The target was a DUF4097 family beta strand repeat-containing protein from Staphylococcus saprophyticus. Its binding site consisted mainly of two strands and their adjoining loops, which offered backbone groups for hydrogen bonding and a patch of hydrophobic side chains.

Target sequence: MDISFLDMRYNDMTIYVPQDLENLKVHSDDGSTTLNDINADKAQLNTDVMNLTINDSKFNQLVASGDTSDIKLNKMQFQHGDFKTDTGDILMKDTPADKPMQIKTDTGNVELIYGKDKPKNSQIEYSSDTGNLNIEHKQFENKKVGNGHHVIMIKTDTVMR

The starting design was a 63-residue minibinder: MSKPEKIYEKEDEDGNKLEVFKQRPSDDTIEFTVNYIKDGKKFSYIFSLPASLDGFELKIELN

Predicted starting complex, target first:
């Protein structure tokens, strides 16, 4: 069997894992966690303080959370995503088109940047506990593309732009 | 369901610690747990593989 090793990094530690995992759980109290080229069926990633970065990775179900953490996601493939932080920004670049997501930050910004594959049938459902918010997402005219079948749910306590 | 077996442990003079556990939660699955403590801060990776990959050798580098 040919097993390719891809990496997971935490500060000065690198773990080399097989290309295809079933389940992955990562917990970090403090420090930067980076996942590169990881494939897993399910992943649950928690960082309390500092940044979580995921690059070039594929999941069926991805859950990532932090307390005081920025969450950065680049070139992702997933079927469903759930991304939360209490204080920090959630930035996704080369966002997978037409996939359902839940995104929540209490204090911080949410930005979704699509790549070559643009969404064709998605909608943004935005809510805030801080009252009347007026946010236009750059990728969606009137927060909807096509019939809006795939829902991107975003909850913030601050205005997202 | 098997109990986790510690397959690696190293602690340095500063109290930093790396532990690795292996278990077989089902006939079809093996699971590794990597626990790392540095400067009093904890980090863990837990990941599972198909049991057909039981010969996999986990590689960890500390820089």
């Amino acid at each position: 069997m040919d097993i390719s090793f891809l990496d997971m990094r935490y500060n000065d530690m690198t773990i080399y894992v097989p290309q295809d995992l079933e389940n992955l759980k990562v917990h970090s109290d403090d420090g930067s966690t980076t996942l590169n080229d990881i494939n897993a069926d399910k992943a649950q990633l928690n960082t309390d303080v500092m940044n979580l970065t995921i690059n070039d990775s594929k999941f069926n179900q991805l859950v990532a959370s932090g307390d005081t953490s920025d969450i950065k996601l680049n070139k992702m493939q997933f079927q469903h995503g759930d991304f939360k932080t209490d204080t920090g920004d959630i930035l996704m670049k080369d966002t997978p088109a037409d996939k359902p997501m839940q995104i929540k930050t209490d204090t911080g910004n949410v930005e979704l940047i699509y790549g070559k594959d643009k969404p064709k049938n998605s909608q943004i459902e935005y809510s805030s506990d801080t009252g009347n918010l007026n946010i236009e997402h750059k990728q969606f005219e009137n927060k909807k593309v096509g019939n809006g079948h795939h829902v991107i749910m975003i909850k913030t306590d601050t205005v997202m732009r | 369901m098997s109990k986790p077996e510690k397959i690696y442990e190293k602690e340095d003079e500063d109290g930093n610690k790396l532990e690795v556990f292996k278990q077989r939660p089902s006939d079809d699955t093996i699971e590794f747990t990597v626990n790392y403590i540095k400067d009093g801060k904890k980090f863990s990776y837990i990941f599972s593989l198909p049991a057909s990959l039981d010969g996999f050798e986990l590689k960890i580098e500390l820089n």

Binder strand 4 paired with the target backbone between E22 and D29, while binder strand 5 and the terminal residue paired with it between D12 and Y16. Each design below changed the binder and was compared with its parent, the best design up to that point. All structures and effects were computed, with each predicted complex judged at its interface, and none was measured.

The first design carried L53M and was predicted to perform like the parent. In this binder loop, leucine had rested against target M1, whereas methionine met target P18. Binder F47 also lost contact with target M8. The exchange of hydrophobic contacts brought no clear gain, so leucine stayed.

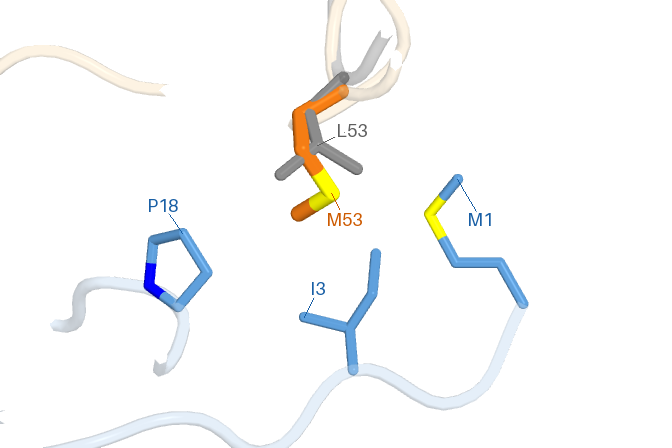
L53M is shown with the old side chain in gray, the new one in orange, and target M1, I3 and P18 in blue. These views use one predicted model apiece and draw its polar contacts as dashes; a bond that most other predictions lack is treated as absent in the text.

The V34P variant was modelled as a worse binder than the parent. Valine in strand 3 had touched target I15; proline touched target M13 instead, and the pose shifted. New contacts formed, but hydrogen bonds from binder T29 to target E22 and from binder Y36 to target D12 disappeared. Proline lacks a backbone NH and may have distorted the strand.

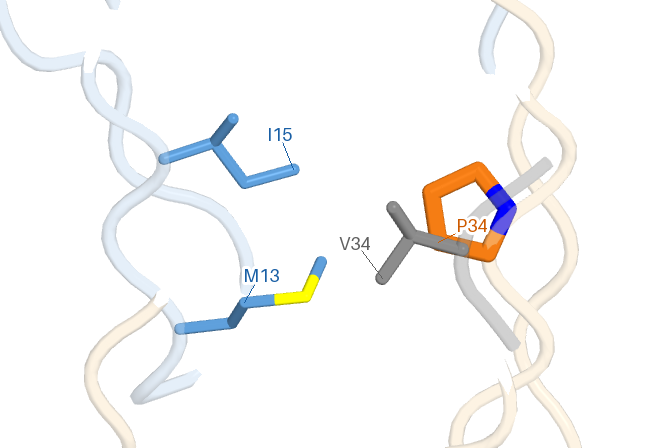
V34P is shown near target M13 and I15, with the old binder laid onto the new pose.

With L18F, predicted binding came out weaker than for the parent. Leucine in strand 2 had only grazed target M13, and phenylalanine packed against it. However, target D12 lost both its hydrogen bond with binder Y36 and its salt bridge with binder K38, and binder F47 left target M8. These losses may have outweighed the local gain.

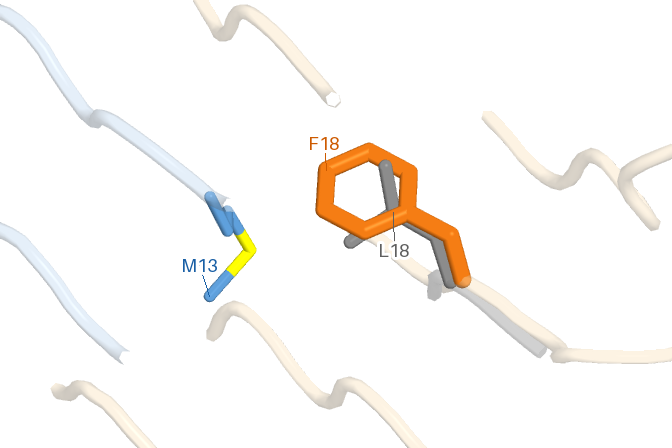
L18F is shown beside target M13.

The V34F design was predicted to underperform the parent. The ring kept valine's contact with target I15, but binder I60 lost its own contact with that residue, suggesting that the extra bulk displaced a neighbor.

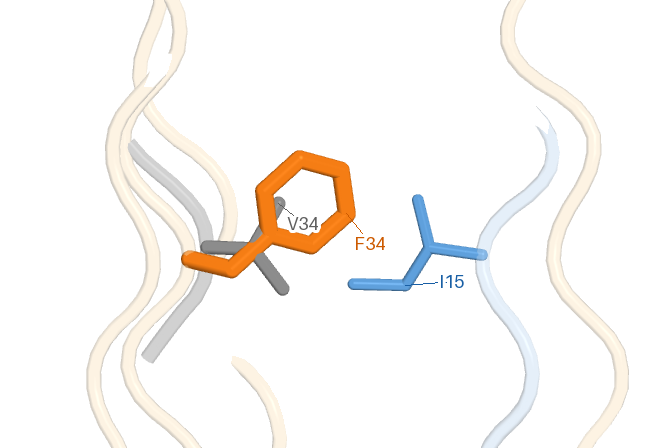
V34F is shown beside target I15.

The L62I variant was computed to be about as good a binder as the parent. Both isomers lay against target M13 from strand 5, so moving the side chain's branch point apparently mattered little. Leucine was retained.

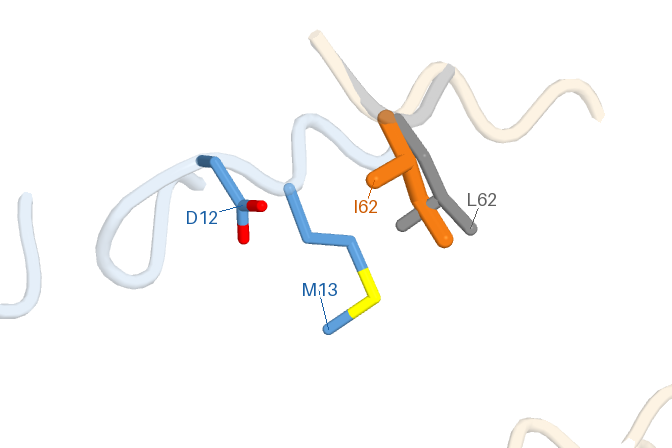
L62I is shown with target D12 and M13.

With Y45N, predicted binding came out far weaker than for the parent. From the middle of strand 4, tyrosine had packed against target M8, I15 and V26 and hydrogen-bonded to the backbone of target R9. The variant could not be placed reliably, leaving its contacts unknown. A small polar amide was probably a poor match for this hydrophobic patch.

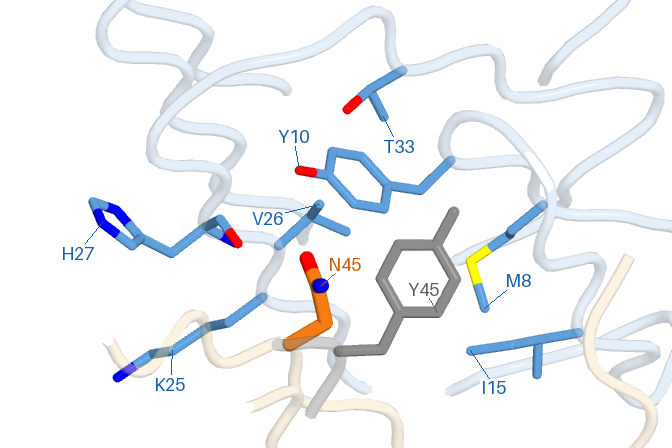
Y45N is laid onto the parent's pose, near target M8, Y10, I15 and V26.

The K42F design was predicted to perform like the parent. This strand 4 position kept its backbone pairing with target D29, which does not require a particular side chain. The ring added contact with target H27 without evident benefit, and the change was not kept.

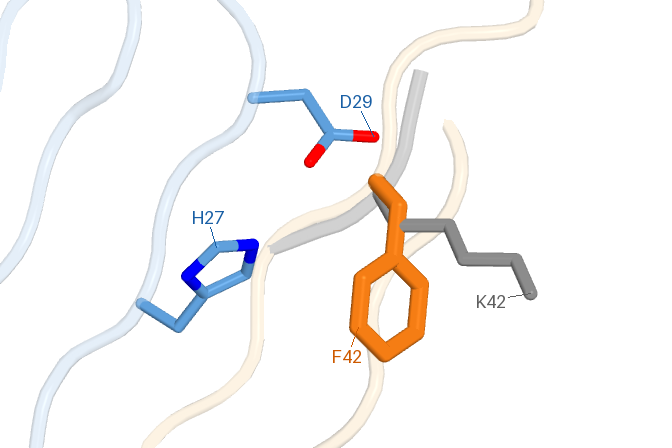
K42F is shown with target H27 and D29.

The P50F variant was modelled as a far worse binder than the parent. Proline had sat against target E22 at the end of strand 4, and no trustworthy pose emerged for its replacement. A bulky ring may have been hard to accommodate there, though there were no contacts to confirm this.

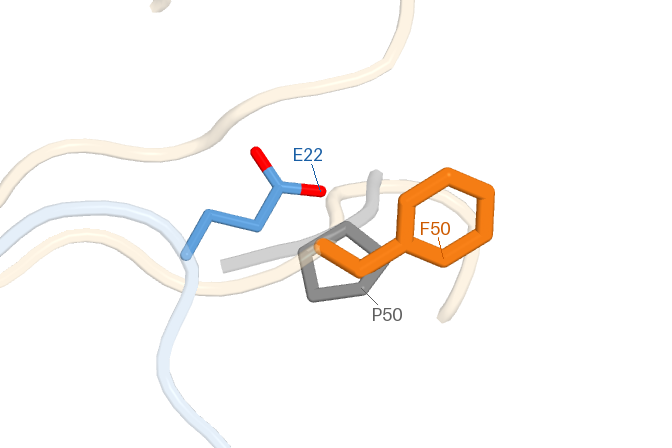
P50F is laid onto the parent's pose, beside target E22.

With I60L, computed binding was weaker than for the parent. Isoleucine in strand 5 had reached both target M13 and I15, while leucine reached only I15. Binder F47 also lost target M8. Isoleucine branches close to the backbone, a shape that favors strands and seemingly helped it span both partners.

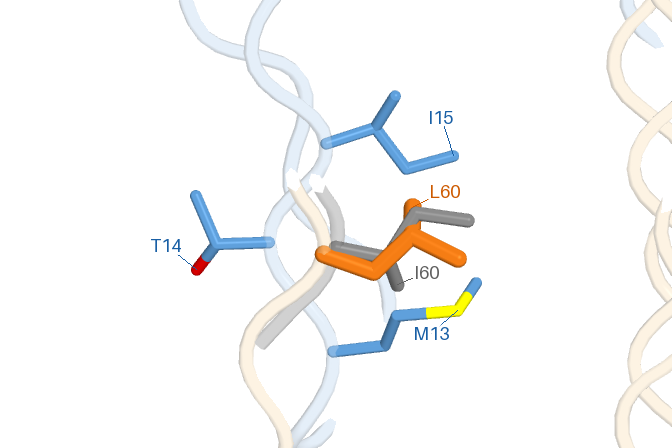
I60L is shown with target M13, T14 and I15.

The L49F design was predicted to outperform the parent. Like leucine, phenylalanine in strand 4 contacted target P18 and L21, while nearby binder F47 gained target P18 and lost target M8. Aromatic rings often pack well against proline, which may explain the improvement. This design became the parent.

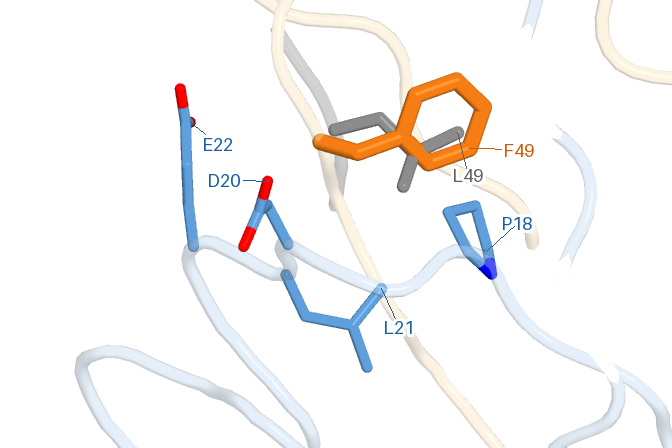
L49F is shown with target P18, D20, L21 and E22.

The T29N variant was a worse predicted binder than its new parent. Threonine in strand 3 had hydrogen-bonded to target E22, but asparagine hardly reached it, and binder F47 lost target P18. Although both side chains can donate hydrogen bonds, threonine apparently had the more suitable geometry.

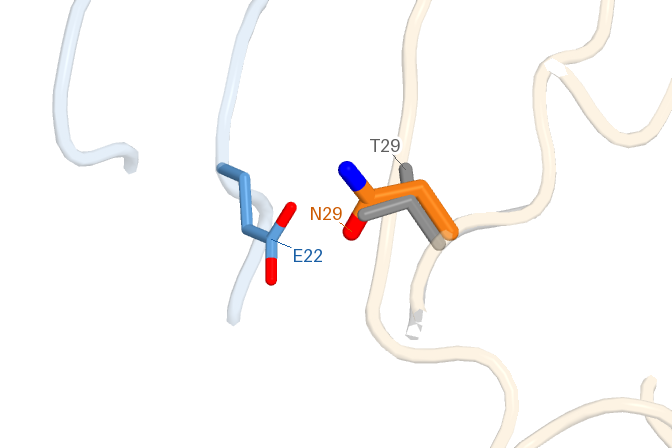
T29N is shown beside target E22.

With Y45F, predicted binding came out stronger than for the parent. In that parent, tyrosine touched target M13, I15 and V26 and no longer made its original hydrogen bond. Phenylalanine contacted target M8, I15, V17, L24 and V26. Binder Y36 and F43 also gained packing, although binder K41 lost its salt bridge to target D30. Removing the hydroxyl probably let the ring settle among nonpolar neighbors. The change was carried forward alongside L49F.

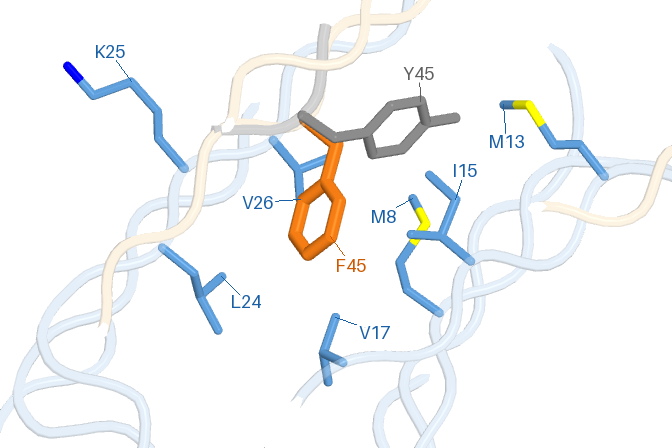
Y45F is shown among target M8, M13, I15, V17, L24 and V26.

The Y36F/S44Y/I60Y design was predicted to underperform the parent. Binder F36 still touched target Y10 and M13, and binder Y44 added packing to its backbone bond with target H27. Binder Y60 kept target I15 but lost M13, while binder F45 lost target V17 and L24. A restored salt bridge from binder K41 to target D30 evidently did not compensate, and no single change could be blamed.

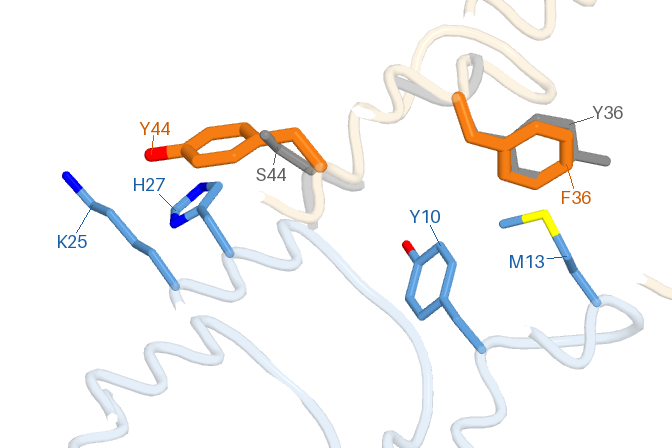
S44Y and Y36F are shown with target Y10, M13, K25 and H27.

The F43T variant was modelled as roughly as good a binder as the parent. Phenylalanine in strand 4 had contacted target M8, Y10, M13, V26 and S28. Threonine retained only Y10 and S28, but hydrogen-bonded to both. Binder F45 meanwhile traded target V17 and L24 for Y10, M13 and T33. The polar bonds may have offset the lost packing, and the parent was unchanged.

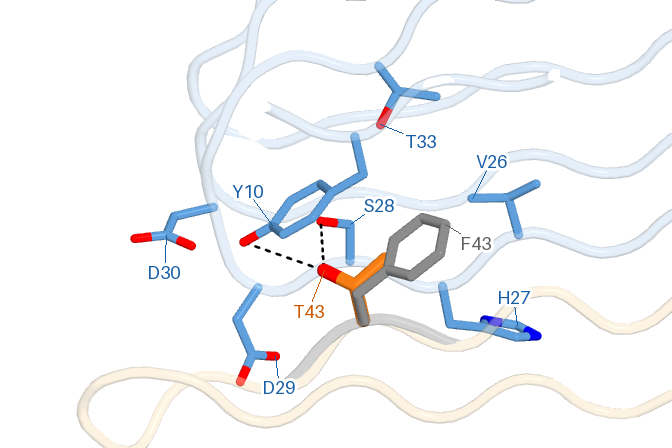
F43T is shown near target Y10, V26 and S28.

With F43L/S44L/F56I, computed binding was weaker than for the parent. Binder L43 touched only target Y10 and S28, without threonine's hydrogen bonds, and binder L44 kept the backbone bond to target H27. In the binder loop, I56 held target P18 but lost V17. Binder F45 also lost target V17 and L24. Thinner hydrophobic packing was a plausible cause, though the changes were not tested separately.

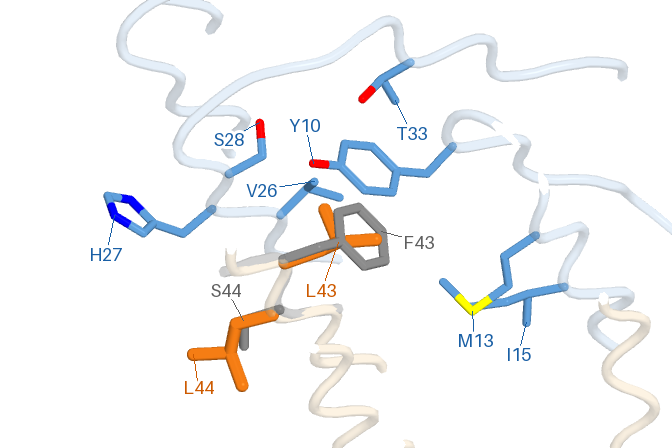
F43L and S44L are shown near target Y10, M13, V26, H27 and S28.

The P50D design was predicted to perform like the parent and was not kept. Aspartate replaced proline's packing against target E22 with a nearby like charge, yet showed no clear penalty. Proline itself thus appeared dispensable, pointing to the incoming ring as the likelier problem in P50F.

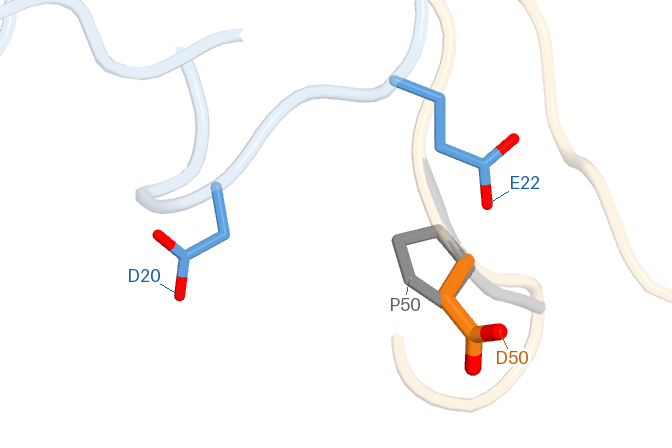
P50D is shown with target D20 and E22.

The F45V/I46E/F49Y variant was predicted to be a better binder than the parent and replaced it. Binder V45 retained only target I15 and V26, and binder E46 preserved the backbone bond to target K25. Binder Y49 kept target P18 but lost L21, while binder L53 gained target P18. Valine favors strands, and glutamate might complement the charge of target K25, although no salt bridge was seen. The contacts did not clearly explain the gain, and the credit belonged to the combination.

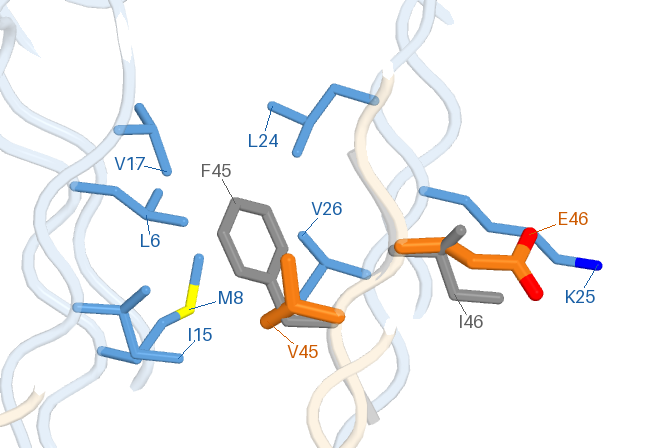
F45V and I46E are shown near target I15, V17, L24, K25 and V26.

This last design was the best overall. It differed from the start by Y45V/I46E/L49Y, had a confidently modelled interface, and was predicted to bind far better than the starting design.

Final sequence: MSKPEKIYEKEDEDGNKLEVFKQRPSDDTIEFTVNYIKDGKKFSVEFSYPASLDGFELKIELN

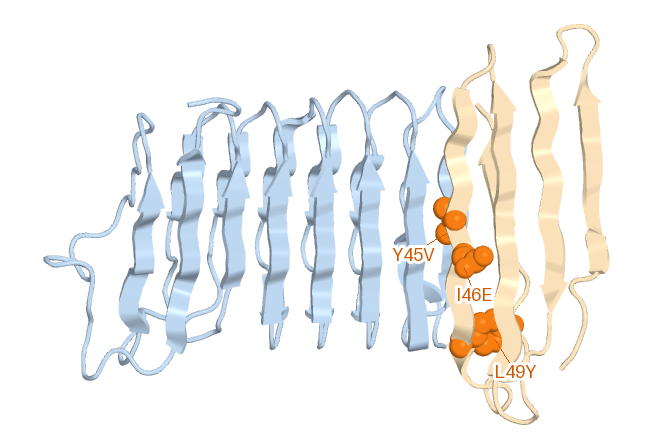
The final complex is shown with the target in pale blue, the binder in pale orange, and side chains that differ from the start as orange spheres.

For this target, the predictions favored a binder whose strands 4 and 5 paired with the target backbone and laid nonpolar side chains over its hydrophobic patch. Binder position 45, facing target I15 and V26, appeared to need hydrophobic character more than size: phenylalanine improved on tyrosine, and valine served in the final combination. An aromatic residue was favored at binder position 49, joining binder F47 and F56 around target P18. Among the residues tried, the binder did best with V34 against target I15, I60 across target M13 and I15, and T29 bonded to target E22.

Binder positions 42, 53 and 62 tolerated the replacements tested, and position 43 accepted either a broadly packing ring or a hydrogen-bonding threonine. The predictions most strongly disfavored a polar amide at binder position 45 and a bulky ring at 50. They also argued against proline or phenylalanine at 34, and against added bulk, as at 18, that gained a local contact at the expense of existing ones.